# Side-chain swaps in a minibinder for a type 11 methyltransferase domain

The target was a methyltransferase type 11 domain-containing protein from Mesangiospermae, possibly a single domain of it.

Target sequence: MVQSLVISFDVSVSQRLPFFDNTLDIVHSMHVLSNWIPDAMLEFTLYDIYRVLRPGGLFWLDRFFCLGSQLNQTYVPMLDRVGFRNLRWNAGMKLERGIDKNEWYFSALLEKPMT

Starting binder: QKSSKQQLQILKFRTKNGKKKQVLQMMAANKKGQKLEKKIRRIMKKVMRELKIPIVSFENPVDDDDDDDDDFDEDDEEEFEEFLKEILEALQ

The two are predicted to dock like this:
Amino acid sequence: MVQSLVISFDVSVSQRLPFFDNTLDIVHSMHVLSNWIPDAMLEFTLYDIYRVLRPGGLFWLDRFFCLGSQLNQTYVPMLDRVGFRNLRWNAGMKLERGIDKNEWYFSALLEKPMT
Amino acid sequence: QKSSKQQLQILKFRTKNGKKKQVLQMMAANKKGQKLEKKIRRIMKKVMRELKIPIVSFENPVDDDDDDDDDFDEDDEEEFEEFLKEILEALQ
Repeated sequence: MVQSLVISFDVSVSQRLPFFDNTLDIVHSMHVLSNWIPDAMLEFTLYDIYRVLRPGGLFWLDRFFCLGSQLNQTYVPMLDRVGFRNLRWNAGMKLERGIDKNEWYFSALLEKPMT
Repeated sequence: QKSSKQQLQILKFRTKNGKKKQVLQMMAANKKGQKLEKKIRRIMKKVMRELKIPIVSFENPVDDDDDDDDDFDEDDEEEFEEFLKEILEALQ
């Protein structure tokens, strides 16, 4: 049985997710996180995603928009700092647009460690 | 300045061995995000049926064929479908 609930949320104002610690099996970010979010606010949101996941739970970062240079310099370290373990990394989808065609959708499957 | 408002959707289902699973989906709240959401729900519904995961109908009032100019083309749909199958199988 699949049930759905729609709740408005705004990452840019550091709003906490309305779930208890360690309750969710998967969080799927469906094309909503990007380099447009200030780093501090994004890191806050990533920590909050980590909080609501159970140990061994999965974070599916799907279609994270950024420039190619930003991925390894900013966002991979940010995900590591939060505590996520990278289980599977796709190279992302290069969009072949923007200046120098350096725009990407990055996708990853990340894990909240069991301990 | 781009809006970063999102909608949160909780999916609750049971695996083959009866365990309850909860998936949070974060989606854009704007019109472009709503079009993407409809496409992703269509793919989710297809994959869940192929994996024989019990579903309650997703609440889309109209089944529109959205040929649009978003960032999610036909090749991306196939890759997304394959990845989604892998994730949902791991949950079971």

All structures and binding changes here were computed from modelled interfaces, not measured.

## Gln6→Lys/Met26→Leu/Leu36→Met

In the binder, first-strand Gln6 touched target Val11 and Val32, second-strand Met26 touched target Phe9, and first-helix Leu36 met target His31. Swapping all three reduced predicted binding. The candidate had no reliable placement, and no single swap could be blamed.

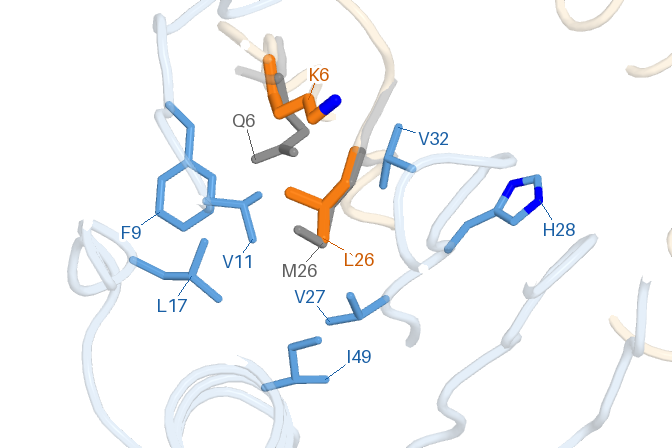
Binder Met26→Leu and Gln6→Lys near target Phe9, Val11 and Val32, with old side chains gray, new ones orange and target residues blue. Here and below, any dashes link polar atoms that lie close in one sampled model; a bond that most other predictions lack is treated as absent in the text.

## Asp71→Glu/Asp76→Glu

Binder loop residue Asp71 formed a salt bridge with target Arg97, while Asp76, in the second helix, lay against target Met93. Lengthening both left predicted binding unchanged. Glu71 lost its bridge and Glu76 gained one with target Arg63, perhaps an even trade.

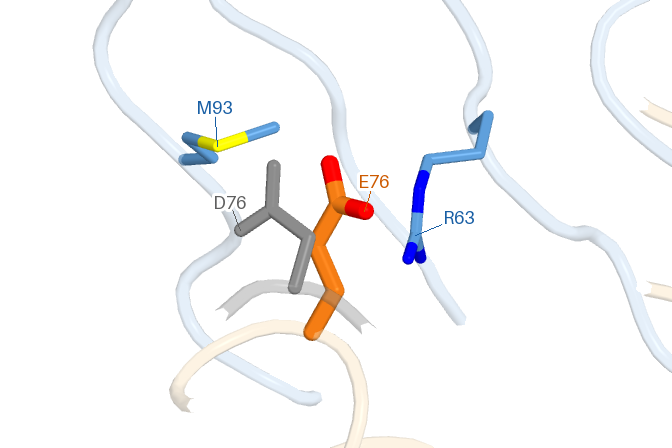
Binder Asp76→Glu with target Arg63 and Met93.

## Leu24→Phe

The binder's second-strand Leu24 nestled among the target's Leu17, Phe19, Leu24 and Val27. With phenylalanine there, predicted binding was greatly reduced. No dependable pose emerged, suggesting that the ring was too bulky for this hydrophobic pocket.

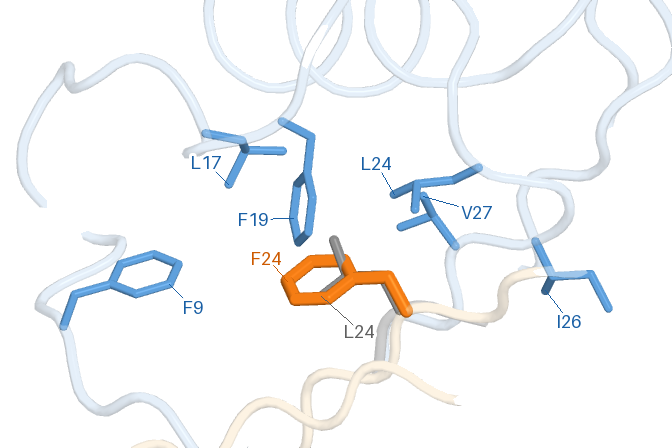
Binder Leu24→Phe among target Leu17, Phe19, Leu24 and Val27.

## Val23→Leu

Next door, binder Val23 rested on target Ile26. Leucine sharply reduced predicted binding and left the pose uncertain. Valine's compact, β-branched shape suits strands, and the longer side chain may have crowded the site.

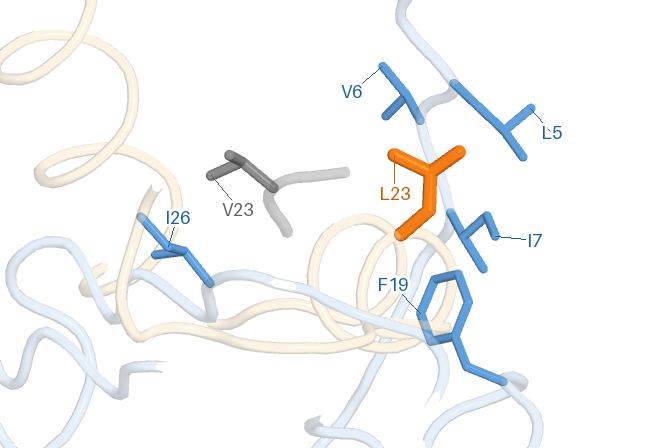
Binder Val23→Leu, laid onto the earlier design's pose, near target Leu5 and Ile26.

## Leu8→Met

Leu8, on the binder's first strand, contacted target Ile7, Phe9, Leu17 and Pro18. Methionine made no appreciable difference to predicted binding. It kept those partners and reached target Phe19, so a flexible hydrophobic chain apparently served equally well.

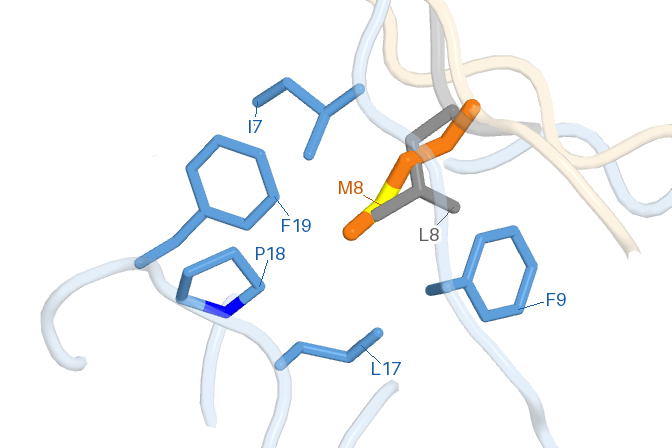
Binder Leu8→Met with target Ile7, Phe9, Leu17, Pro18 and Phe19.

## Phe72→Leu

Binder Phe72 leaned on target Arg63 from a loop. Predicted binding held steady with leucine. The contact survived, implying that it needed no aromatic ring.

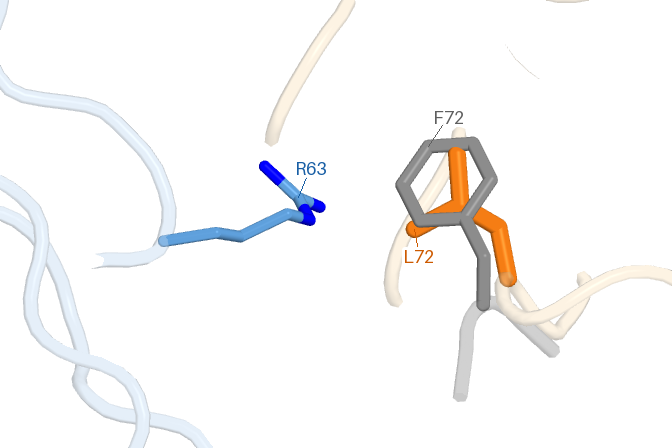
Binder Phe72→Leu beside target Arg63.

## Phe13→Glu/Gln25→Leu

Binder Phe13, in the first strand, only grazed target Met1 and Val2; second-strand Gln25 lay against target Met30. Together these swaps reduced predicted binding. The candidate could not be placed confidently, and either the added charge or the lost amide might have been responsible.

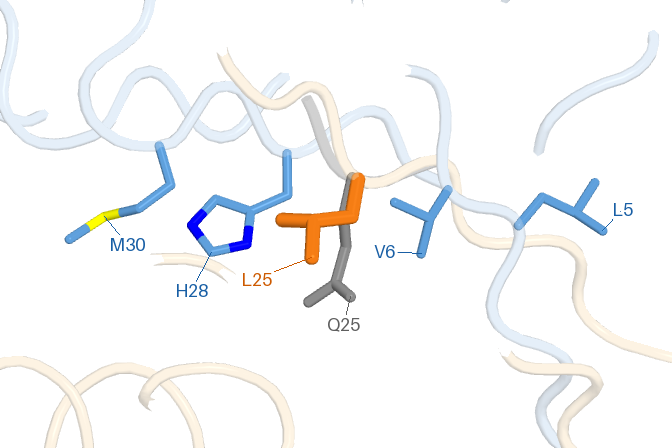
Binder Gln25→Leu near target His28 and Met30.

## Gln22→Phe

Gln22, in the binder's second strand, touched target Leu24 and made backbone hydrogen bonds with target Asp25 and Ile26. Predicted binding fell with phenylalanine. No trustworthy pose remained; a rigid ring may have hindered the strand pairing.

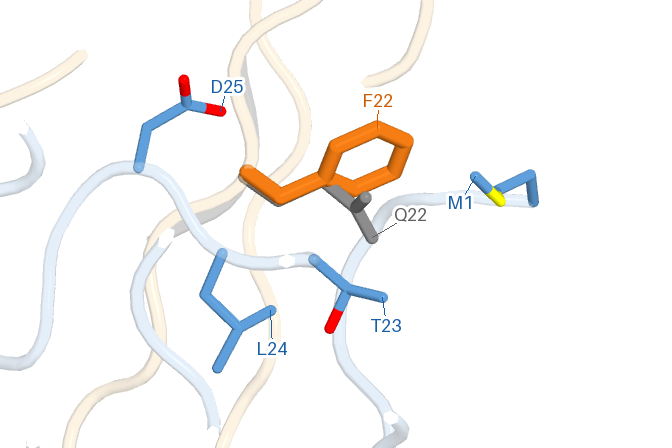
Binder Gln22→Phe near target Thr23, Leu24 and Asp25.

## Met27→Phe

Farther along that strand, binder Met27 contacted target Met30. Phenylalanine improved predicted binding, and this candidate became the parent sequence. Phe27 retained the contact, and binder Glu37 now joined it on Met30. Aromatic rings pair well with methionine sulfur, which may explain the gain.

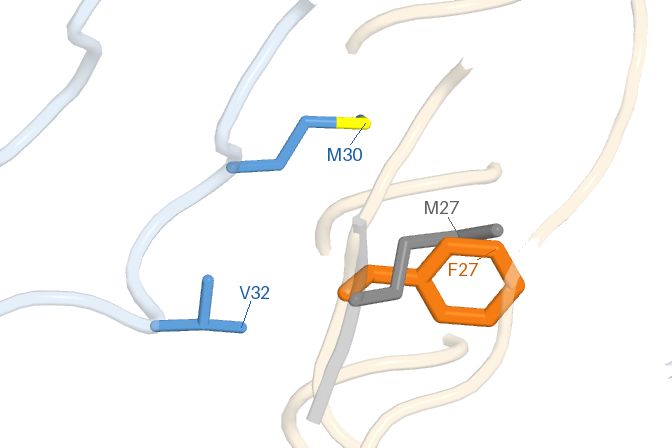
Binder Met27→Phe with target Met30 and Val32.

## Glu79→Gln

Glu79, in the binder's second helix, had no persistent target partner. Neutralizing it left predicted binding unchanged. Gln79 found no partner either, so the charge probably mattered little.

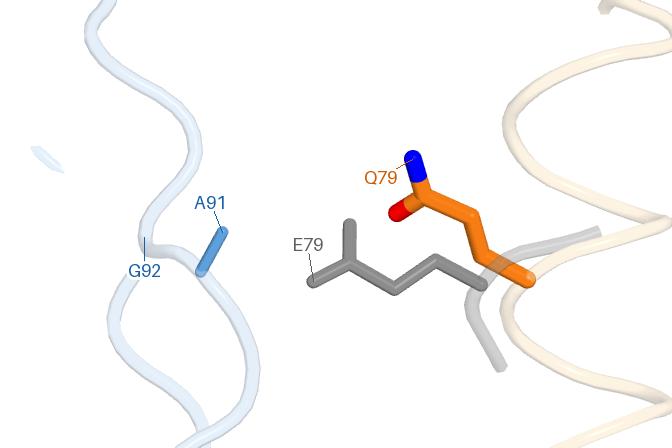
Binder Glu79→Gln near target Ala91 and Gly92.

## Gln25→Ser

Binder Gln25, which lay on target Met30, was shortened to serine. The result was reduced predicted binding. Ser25 hydrogen-bonded to target His28, but the pose shifted and binder Phe27 lost Met30. Glutamine's length may have helped seat this strand.

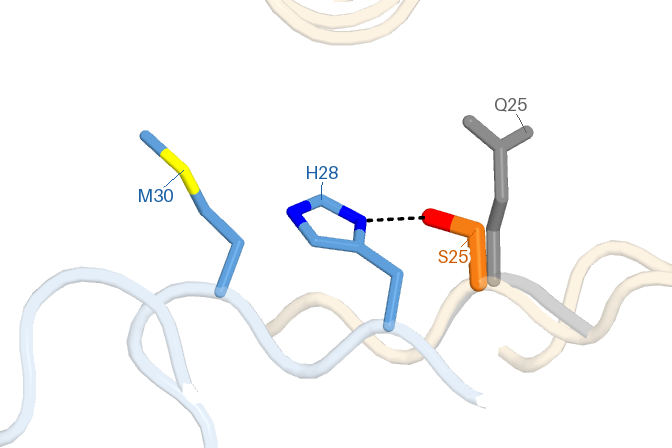
Binder Gln25→Ser with target His28 and Met30.

## Gln6→Val/Leu36→Phe

In the parent sequence, Gln6 touched target Phe9 and Val32, and Leu36 touched target His31. Predicted binding improved with this pair, which was carried forward. Val6 kept the same partners, while Phe36 spread across target Met30, His31 and Arg63. A strand-favoring valine, broader helix packing, or both could have contributed.

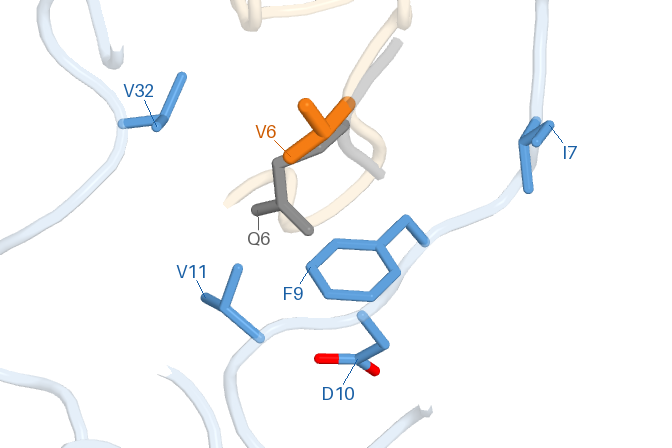
Binder Gln6→Val near target Phe9, Val11 and Val32.

## Ala90→Arg

Near the end of the binder's second helix, Ala90 contacted target Leu58 and hydrogen-bonded through its backbone to target Arg54. Arginine improved predicted binding and entered the parent sequence. Arg90 kept Leu58, lost the hydrogen bond and formed no salt bridge. Its long aliphatic stem may have helped, as might new contacts from binder Gln25 and Phe80 to target His28.

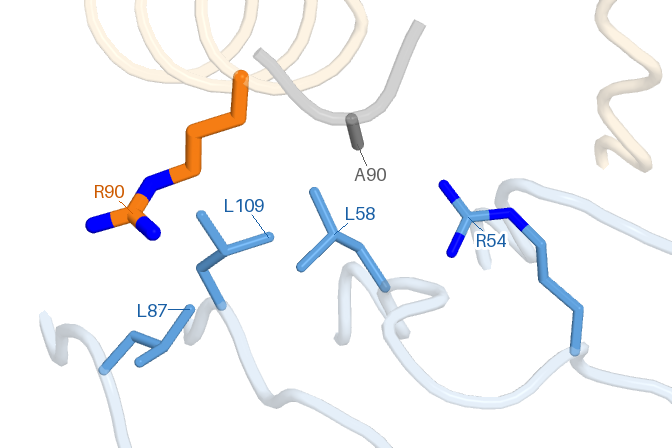
Binder Ala90→Arg with target Arg54, Leu58, Leu87 and Leu109.

## Leu24→Gln/Glu79→Asp

Binder Leu24 sat against target Phe19, Leu24 and Val27, and binder Glu79 by now touched and hydrogen-bonded to target Asn90. This double swap greatly reduced predicted binding. Gln24 kept its neighbors and Asp79 kept the hydrogen bond, so the contacts explained little. Burying a polar amide in a hydrophobic pocket was the likelier cost, though that swap was not tested alone.

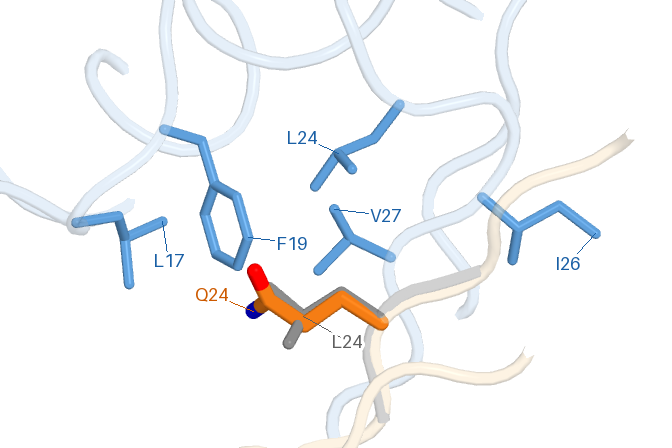
Binder Leu24→Gln among target Leu17, Phe19, Leu24 and Val27.

## Gln1→Pro/Gln22→Leu/Phe80→Thr

The binder's terminal Gln1 had no stable contact, Gln22 paired through its backbone with target Asp25 and Ile26, and second-helix Phe80 touched target His28 and Trp60. The three swaps improved predicted binding, giving a new parent sequence. Pro1 remained free, Leu22 added packing against target Leu24, and Thr80 kept Trp60 while hydrogen-bonding to target Arg63. Leucine may have fitted where phenylalanine had not, but the credit could not be divided.

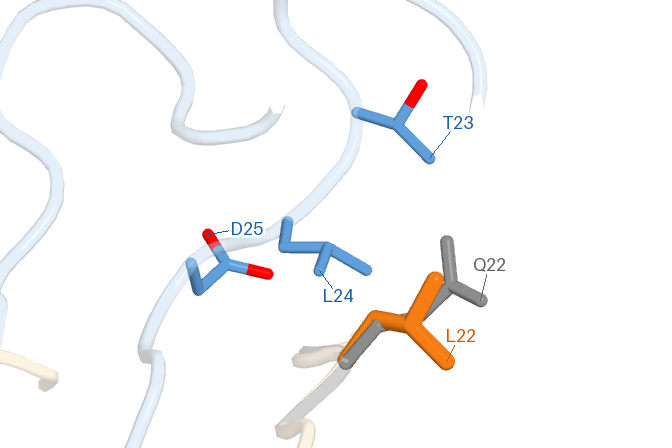
Binder Gln22→Leu with target Thr23, Leu24 and Asp25.

## Lys5→Gln/Phe36→Glu/Asp76→Glu

Binder loop residue Lys5 touched target Ser8, Phe36 covered target Met30 and His31, and Asp76 met target Met93, its backbone bonding to target Arg63. Predicted binding was essentially unchanged by the three swaps. The new residues kept that packing; Glu36 added a hydrogen bond to His31, while Glu76 lost the bond to Arg63. Position 36 therefore seemed not to require a ring, unless the other swaps compensated.

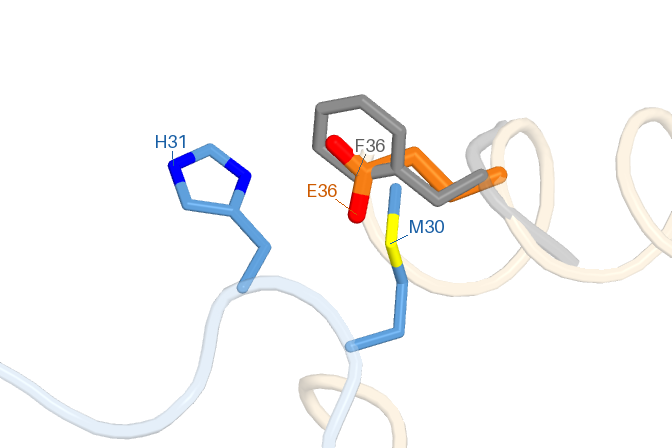
Binder Phe36→Glu with target Met30 and His31.

## The final design

The best candidate carried Gln1→Pro, Gln6→Val, Gln22→Leu, Met27→Phe, Leu36→Phe, Phe80→Thr and Ala90→Arg. Its predicted binding was greatly improved over the start, with a confidently modelled interface.

Final binder: PKSSKVQLQILKFRTKNGKKKLVLQMFAANKKGQKFEKKIRRIMKKVMRELKIPIVSFENPVDDDDDDDDDFDEDDEEETEEFLKEILERLQ

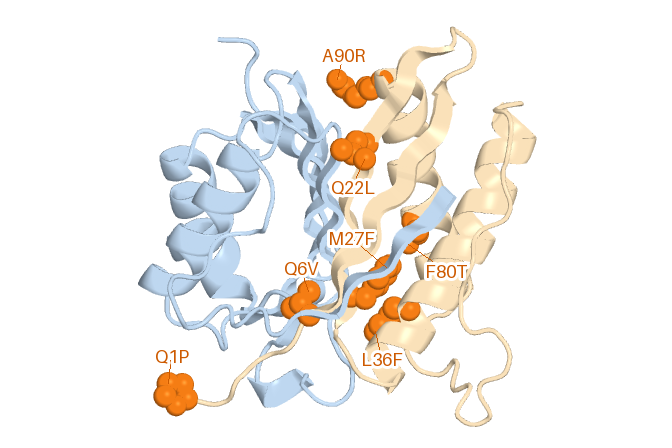
The whole final complex, with the target pale blue, the binder pale orange and side chains that differ from the start as orange spheres.

## What this target wants from a binder

The predictions favored two binder strands pairing with the target's backbone, one along Met1 to Leu5 and the other along Asp25 to Met30. The second was the more sensitive to swaps. There, the preferred binder residues were compact valine at 23, leucine in the hydrophobic pocket at 24, glutamine at 25 and phenylalanine at 27 against target Met30. Leucine at 22 and valine at 6 belonged to improved combinations, and position 8 accepted leucine or methionine.

The binder's second helix supplied another modelled hydrophobic patch, with Phe83, Leu84 and Ile87 on target Trp60, although these were never varied. Nearby, the predictions favored arginine over alanine at binder position 90, beside target Leu58. Binder positions 36, 71, 72, 76 and 79 tolerated some substitution.

The predictions argued against rings at binder positions 22 and 24, leucine at 23 and serine at 25. Less certainly, because other swaps accompanied them, they also disfavored glutamine at 24, leucine at 25 and glutamate at 13, as well as the combination of Lys6, Leu26 and Met36.